The nanobody in this run covered a patch of Gar1, an H/ACA RNA-protein complex protein from Methanosarcinales, centred on a loop where two glutamates, a leucine, an isoleucine and an arginine lie in a row. Helical residues nearby added positive charge.

Target sequence: MKRLGTVLHVIHNGILIVRCEGRMKGTWLNSVVLSEELIRLGRVVDIFGPVSRPYCSIKPFKGSKPRIHKLKDRMVYIK

Starting nanobody: EVQLVESGGGLVQAGGSLRLSCVASGINVRLRGMAWYRQPPGNERDWVATILDEFLRYADSVKGRFTVSRDNAKNTLYLQMNSLEPEDTATYYCWDQFKDIWGQGTLVTVSS

The predicted pose of the binder on its target:
């Protein structure tokens, strides 16, 4: 389990925005993102912003949408 | 088709124990992400515990009292609940996060 970053907010269309820890890594794309509870939240669909400290866009899975609004300021992970 | 069927709920006195079962069909419980949730009367469903591959996580309110395990031969997920408190009274559900499938629930009532 690797730390991905901290959830900033949910934008339009339900996309979850994460401020990622560390330098941008292409291997993050399409990775499944997990909550601290190990609940599958969605997949990384975009990486943007500064290379040294990027943002990640997470497209939530269908079953995760009710939970994503509770995730602000929480750490999320990739395997 | 995927089904999850919980059982093992009932009435128990505070300090007691129960073991809940979640029998799965149409999926294999081995090496999957599954979780237990509970819904207290008149409240929303709350997360209790997750098993994902070899990793386990528990809600703080149940940590040290509840244990999740699998029996791969019986395709069953268990929730062992010890030192039960009246606040544990709820309908307990198992959930397969890969298929987003819930069981029907099993009621646990803890009396003081």
């Amino acid at each position: 389990m690797k730390r991905l970053g901290t959830v900033l907010h949910v934008i339009h269309n339900g996309i979850l925005i994460v401020r990622c820890e560390g330098r941008m890594k292409g291997t993050w794309l399409n990775s499944v993102v997990l909550s601290e509870e190990l609940i599958r939240l969605g997949r990384v669909v975009d990486i943007f912003g500064p290379v040294s400290r990027p943002y990640c866009s997470i497209k939530p899975f269908k079953g995760s949408k009710p939970r994503i609004h509770k995730l602000k300021d929480r750490m999320v992970y990739i395997k | 088709e995927v089904q999850l069927v919980e059982s093992g709920g009932g009435l128990v006195q505070a300090g007691g124990s129960l073991r809940l079962s979640c029998v799965a069909s149409g999926i294999n419980v081995r090496l999957r992400g599954m979780a237990w949730y509970r819904q207290p009367p008149g409240n929303e469903r709350d997360w209790v515990a997750t098993i994902l591959d070899e990793f386990l996580r528990y809600a703080d309110s149940v940590k040290g009292r509840f244990t999740v395990s699998r029996d791969n031969a019986k395709n069953t997920l268990y929730l062992q609940m010890n030192s039960l408190e009246p606040e544990d009274t709820a309908t307990y559900y198992c959930w397969d996060q890969f298929k987003d499938i819930w069981g029907q629930g099993t009621l646990v009532t803890v009396s003081s």

The nanobody's CDR2 and CDR3 loops met Gar1's E37 to R40, while its framework reached Gar1's E37, R67 and K70. Each new design was made from the best so far, the current lead. All structures and binding changes were computed, and none was checked by experiment.

## Design 1

The first replacement was F to D at position 98 in CDR3, where the ring had rested against Gar1's R40. Relative to the starting nanobody, it strengthened the predicted association. D98 formed a salt bridge with R40, and pairing opposite charges plausibly helped in this setting. This became the current lead.

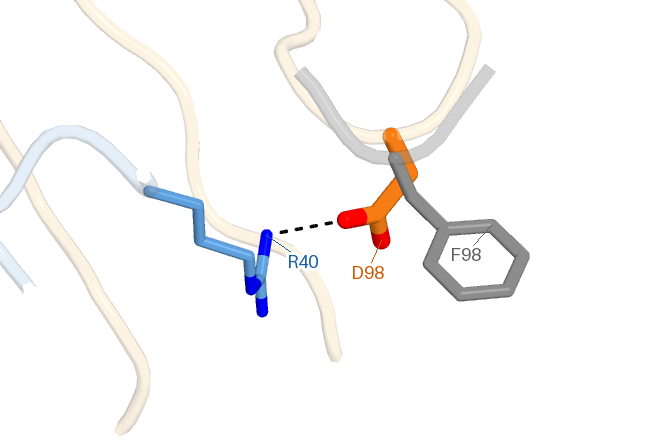
F to D at position 98 beside Gar1's R40, with the old side chain gray, the new one orange and the target blue. Only one of the repeated predictions is pictured each time, with dashes for its possible hydrogen bonds; the text counts only contacts that most of the models share.

## Design 2

R to M at position 57 in CDR2 came with W to Q at position 95 in CDR3. R57 had hydrogen-bonded to Gar1's E36 backbone and touched its L38, while W95 lay against its I39 and R67. Estimated affinity fell far below the current lead's, and no reliable pose emerged. Methionine lacks arginine's hydrogen-bond donors and glutamine lacks tryptophan's broad face, so either could have contributed.

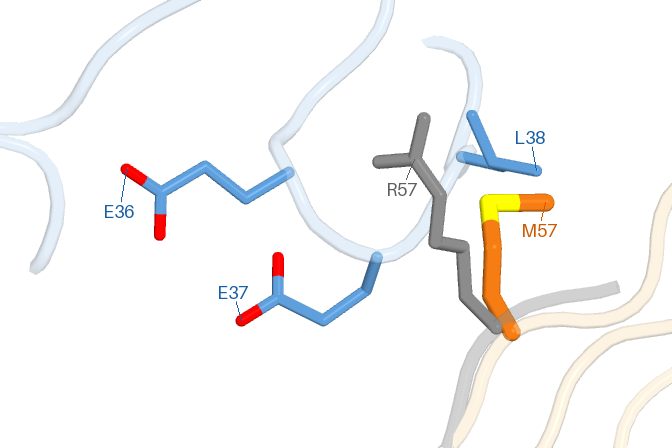
R to M at position 57, overlaid on the earlier pose near Gar1's E36, E37 and L38.

## Design 3

This design combined F to R at position 55 in CDR2 with Q to Y at position 97 in CDR3. F55 had touched Gar1's M1, while Q97 hydrogen-bonded to the backbone of its L38 and R40. The predicted binding outlook was strongly negative. The nanobody could not be placed confidently, perhaps because tyrosine cannot reproduce the bonds of glutamine's amide.

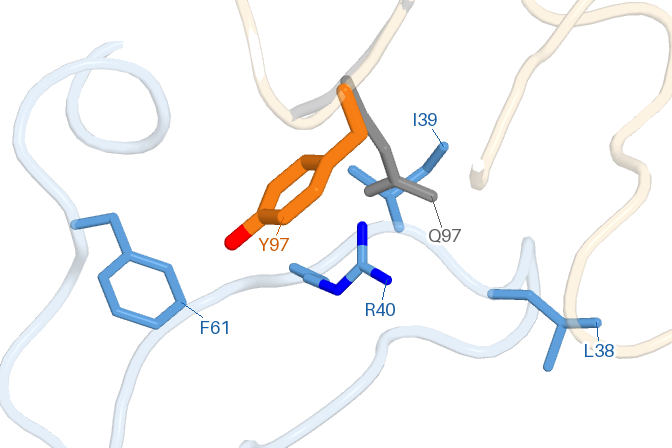
Q to Y at position 97, overlaid on the earlier pose near Gar1's L38, I39, R40 and F61.

## Design 4

CDR2 took three replacements: L to S at position 52, D to N at position 53 and F to I at position 55. L52 had nestled against Gar1's L34 and L38, D53 had a salt bridge to its K79, and F55 met its M1. The modelled grip was far looser than before, with no dependable pose. Losing hydrophobic bulk and a charge pair together may explain it.

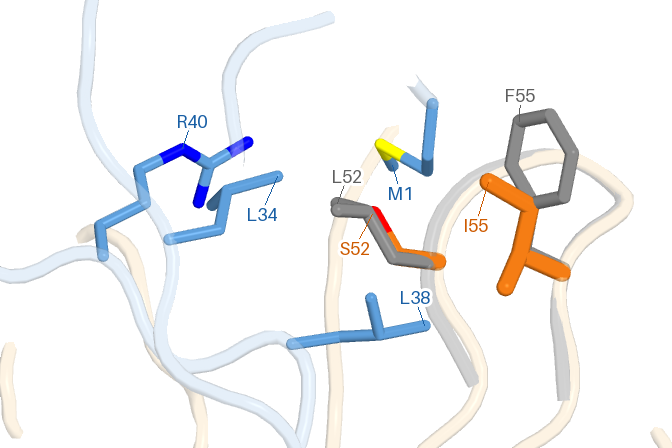
L to S at position 52 and F to I at position 55, overlaid on the earlier pose near Gar1's M1, L34 and L38.

## Design 5

W to F at position 95 shrank the ring lying against Gar1's I39 and R67. The nanobody was predicted to bind worse. F95 kept no steady contact with the target, which suggests that tryptophan's reach mattered and being aromatic was not enough.

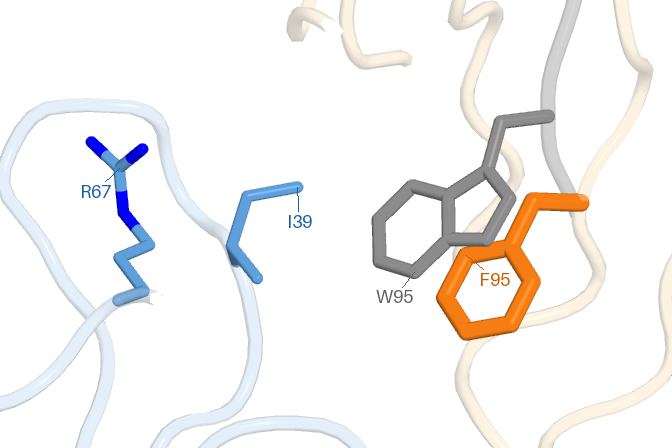
W to F at position 95 with Gar1's I39 and R67.

## Design 6

G to F at position 33 in CDR1 joined F to N at position 55 and R to K at position 57. G33 had no steady contact, F55 touched Gar1's M1, and R57 engaged its E36 backbone and L38. Together they greatly weakened the predicted association. The pose was uncertain, though a ring in place of glycine might have crowded neighbouring loops.

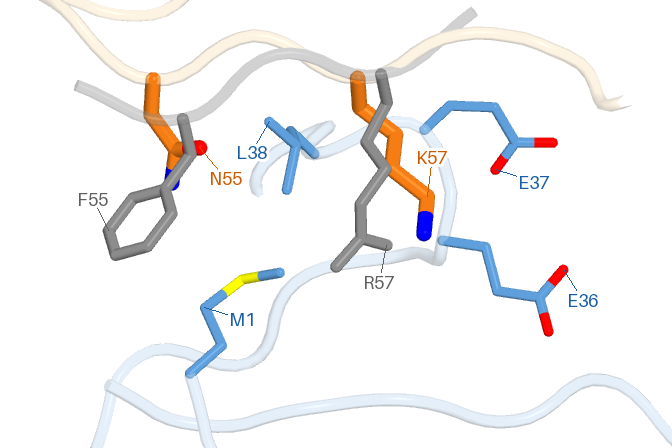
F to N at position 55 and R to K at position 57 with Gar1's M1 and E36 to L38.

## Design 7

F to I at position 55 and R to M at position 57 altered the CDR2 residues touching Gar1's M1, E36 and L38. Affinity was estimated to be lower than the current lead's. No clear pose was found, but the loss of arginine's hydrogen bond is one possible cause.

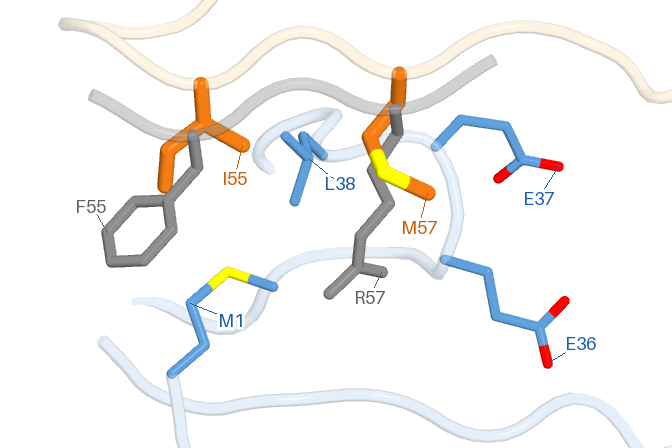
F to I at position 55 and R to M at position 57 with Gar1's M1 and E36 to L38.

## Design 8

Next came L to P at position 52, W to Y at position 95 and D to Q at position 100. L52 had contacted Gar1's L34 and L38, W95 its I39 and R67, and D100 in CDR3 had grazed its G63. The computed outlook for binding was strongly negative, and the nanobody's placement was unresolved. Proline may have distorted CDR2, and tyrosine may have lacked tryptophan's reach.

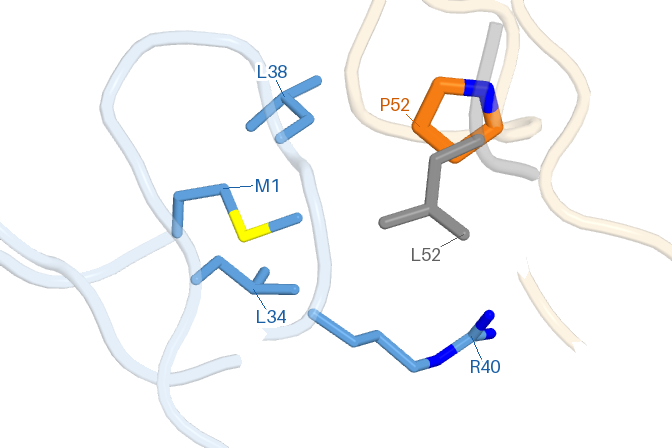
L to P at position 52, overlaid on the earlier pose near Gar1's L34 and L38.

## Design 9

G to F at position 33 was paired with L to P at position 52. Of the old residues, only L52 had steady partners, Gar1's L34 and L38. The predicted grip was much looser, without a trustworthy pose. Removing glycine and adding proline both restrict a backbone, so the loops may have changed shape.

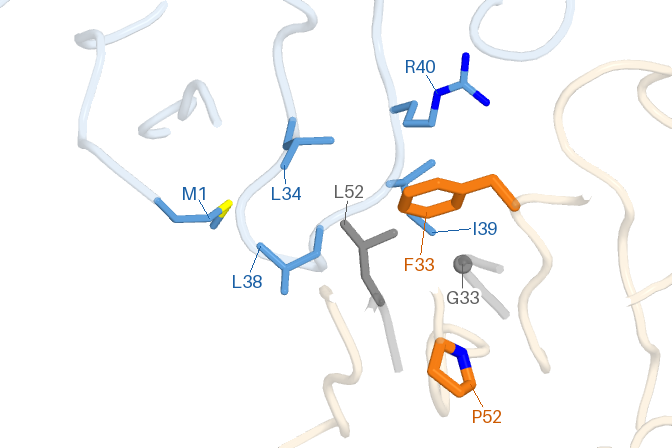
G to F at position 33 and L to P at position 52 with Gar1's L34, L38, I39 and R40.

## Design 10

R to Y at position 57 accompanied D to Q at position 100. R57 had held Gar1's E36 backbone and touched its L38, while D100 brushed its G63. The pair was predicted to make the nanobody bind worse. The pose changed: Y57 hydrogen-bonded to Gar1's H9 and sat against its I17, F48 and Y55, while Q100 had no steady partner. These new contacts apparently did not make up for leaving the original arrangement.

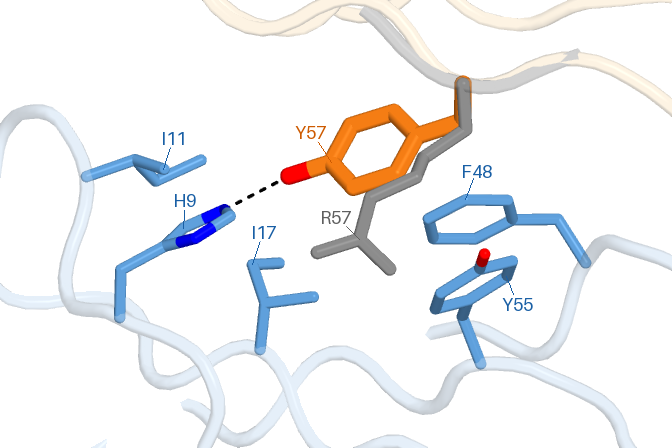
R to Y at position 57 near Gar1's H9, I17, F48 and Y55, with the old binder overlaid on the new pose.

## Design 11

L to F at position 52 and Q to Y at position 97 introduced two rings. L52 had leaned on Gar1's L34 and L38, and Q97 had bonded to its L38 and R40 backbone. Relative to the current lead, the modelled association weakened sharply. No convincing pose remained, possibly because the rings were too bulky so close to the target loop.

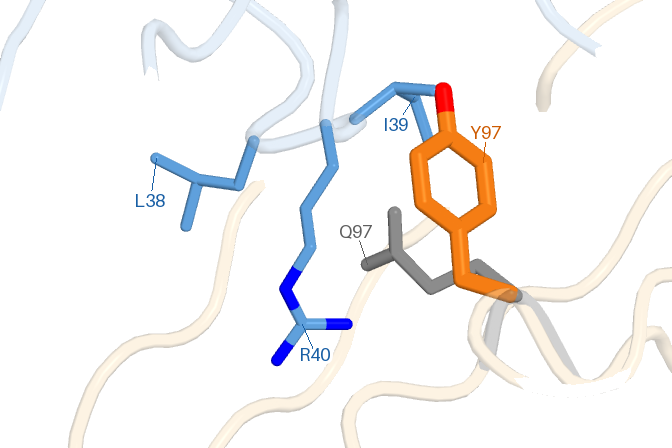
Q to Y at position 97, overlaid on the earlier pose near Gar1's L38, I39 and R40.

## Design 12

L to V at position 52 shortened the side chain facing Gar1's L34 and L38. Estimated affinity was lower than the current lead's. V52 lost the target's L34 and only skimmed its M1 and L38. Valine is also hydrophobic, so leucine's length and shape probably made the difference.

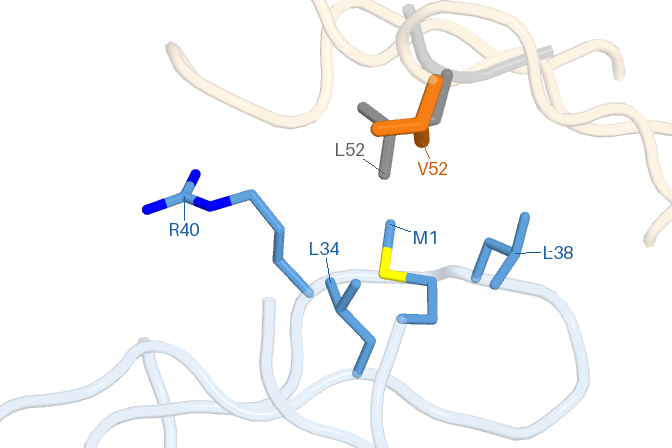
L to V at position 52 with Gar1's M1, L34 and L38.

## Design 13

F to D at position 55 came with K to N at position 99 in CDR3. F55 had touched Gar1's M1, and K99 had no steady partner. The predicted binding outlook was positive, and this became the current lead. D55 only grazed the target's L38 and N99 made no lasting contact, but the nanobody's W95 and D100 now settled against Gar1's G63. Both replacements made the nanobody more negative, which may suit a site rich in lysine and arginine, though neither was tested alone.

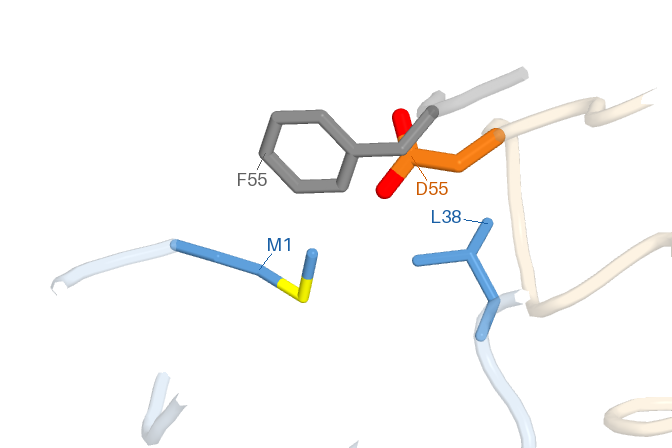
F to D at position 55 with Gar1's M1 and L38.

## Design 14

L to V at position 56 trimmed a CDR2 residue that had lightly touched Gar1's L38. The modelled grip was looser than before. V56 made the same faint contact, so the contacts do not explain the result.

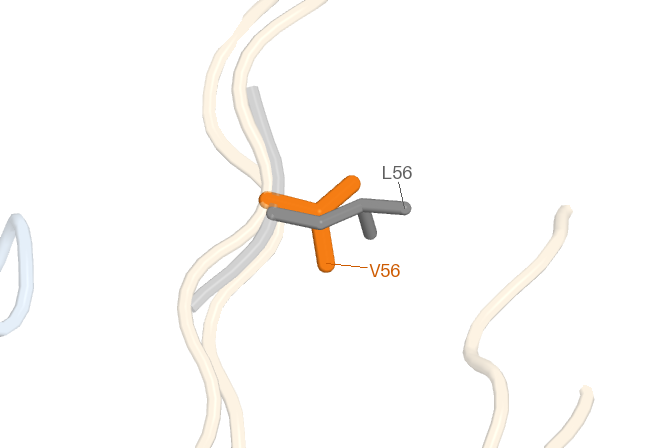
L to V at position 56, with no target residue near enough to draw.

## Design 15

R to K at position 57 was combined with D to Q at position 98. R57 had bonded to Gar1's E36 backbone and lain against its E37 and L38, while D98 paired with its R40. The nanobody was predicted to bind far worse. K57 traded the backbone bond for a salt bridge with the target's E36, and Q98 scarcely reached R40. Either lost interaction could have outweighed the new charge pair.

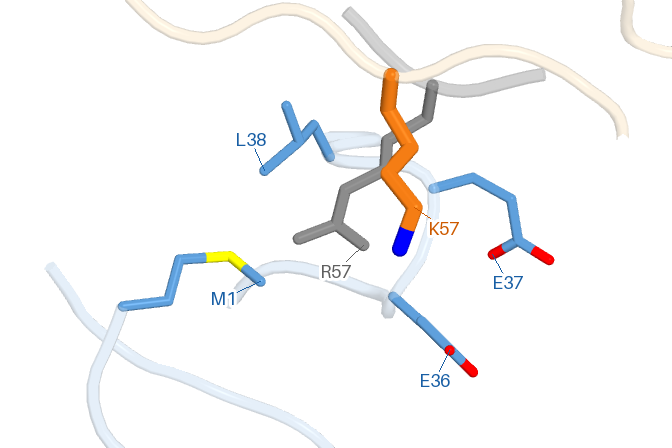
R to K at position 57 with Gar1's E36, E37 and L38.

## Design 16

This design made two CDR2 replacements, L to I at position 52 and D to Y at position 53. In the current lead, L52 rested on Gar1's L38 and D53 just reached its K79. The predicted association weakened greatly, leaving no reliable pose. Isoleucine's different branching or the loss of a negative charge near the lysine may have been responsible.

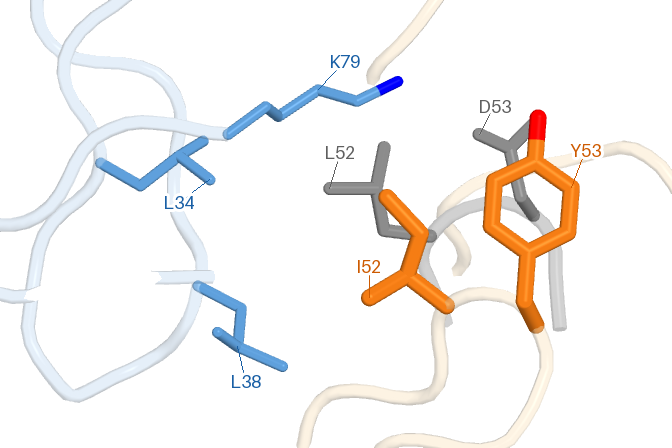
L to I at position 52 and D to Y at position 53 with Gar1's L34, L38 and K79.

## Design 17

R to S at position 57 shortened the residue engaging Gar1's E36 backbone, E37 and L38. Affinity was estimated to be below the current lead's. S57 kept those same contacts, so they offer no explanation, although arginine's charge may have helped near the two glutamates.

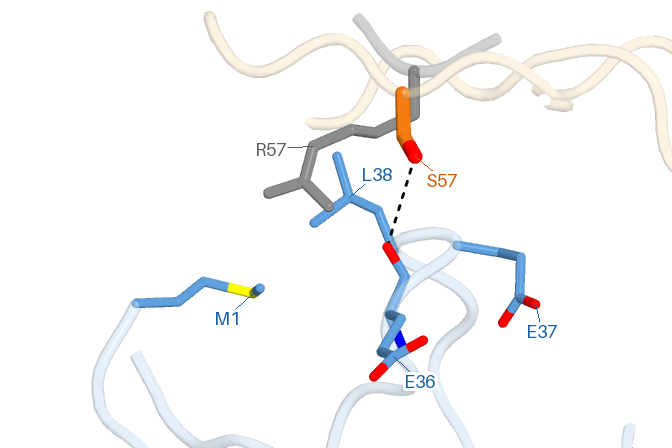
R to S at position 57 with Gar1's E36, E37 and L38.

## Design 18

R to K at position 32 in CDR1 came with L to I at position 56 and D to F at position 98. R32 had no steady contact, L56 brushed Gar1's L38, and D98 had a salt bridge to its R40. The predicted grip was tighter than before, and all three replacements entered the current lead.

K32 still lacked a steady partner, I56 still brushed L38, and the restored F98 lay against R40, while the nanobody's R57 lost contact with Gar1's E37. An aromatic ring can pair well with arginine, but design 1 had favored aspartate here. The contacts do not explain the gain, and no single replacement can be credited.

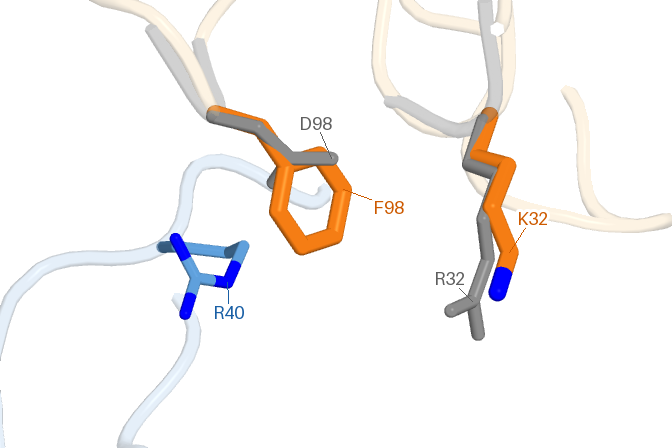
D to F at position 98 and R to K at position 32 with Gar1's R40.

## Design 19

T to L at position 50 in CDR2 was paired with Q to M at position 97. T50 had hydrogen-bonded to Gar1's backbone at E37, and Q97 at L38 and R40. The computed binding outlook was strongly negative, and the pose was unresolved. Neither new side chain can donate a hydrogen bond, which probably left the target loop poorly held.

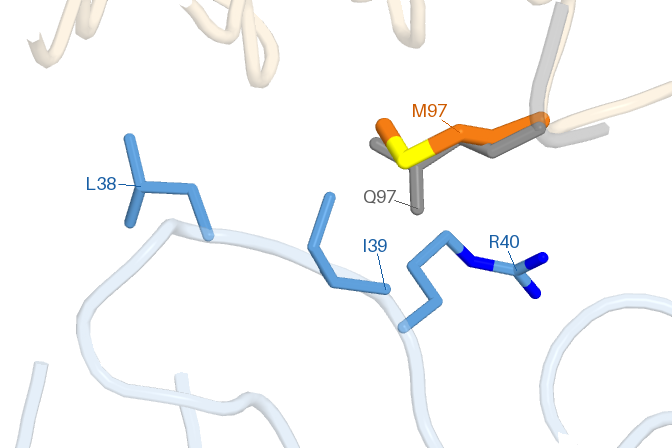
Q to M at position 97, overlaid on the earlier pose near Gar1's L38, I39 and R40.

## What Gar1 wants from a binder

The best overall was design 18, predicted to bind far better than the start, with moderate confidence in its modelled interface. It carried R to K at position 32, F to D at position 55, L to I at position 56 and K to N at position 99. Position 98 had returned to F.

Final nanobody: EVQLVESGGGLVQAGGSLRLSCVASGINVRLKGMAWYRQPPGNERDWVATILDEDIRYADSVKGRFTVSRDNAKNTLYLQMNSLEPEDTATYYCWDQFNDIWGQGTLVTVSS

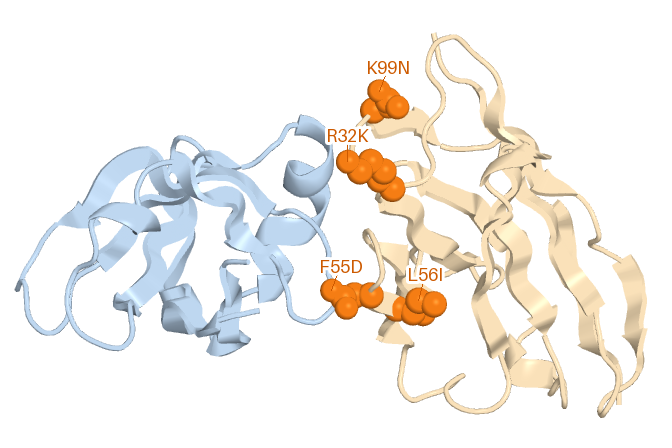
The final complex, with Gar1 pale blue, the nanobody pale orange and side chains that differ from the start as orange spheres.

The predictions favored polar residues that hydrogen-bond to the target loop's backbone: the nanobody's T50, R57 and Q97, although positions 50 and 97 were only changed alongside others. They also favored well-fitting hydrophobic groups, with L52 against Gar1's L34 and L38, and W95 across its I39, G63 and R67. The nanobody's acidic D53 and E44 paired with Gar1's K79 and K70, and its Y37 and W47 added framework contacts that were never varied. Position 98 could meet Gar1's R40 with either an acid or an aromatic ring.

The predictions argued against shrinking positions 52 or 95, replacing R57, or putting valine at 56. Combinations that placed proline at 52 or a ring at 33, or removed the amide at 97 or the charge at 53, fared especially poorly. The replacements that lasted all lay at or beyond the edge of the interface and left its central contacts in place.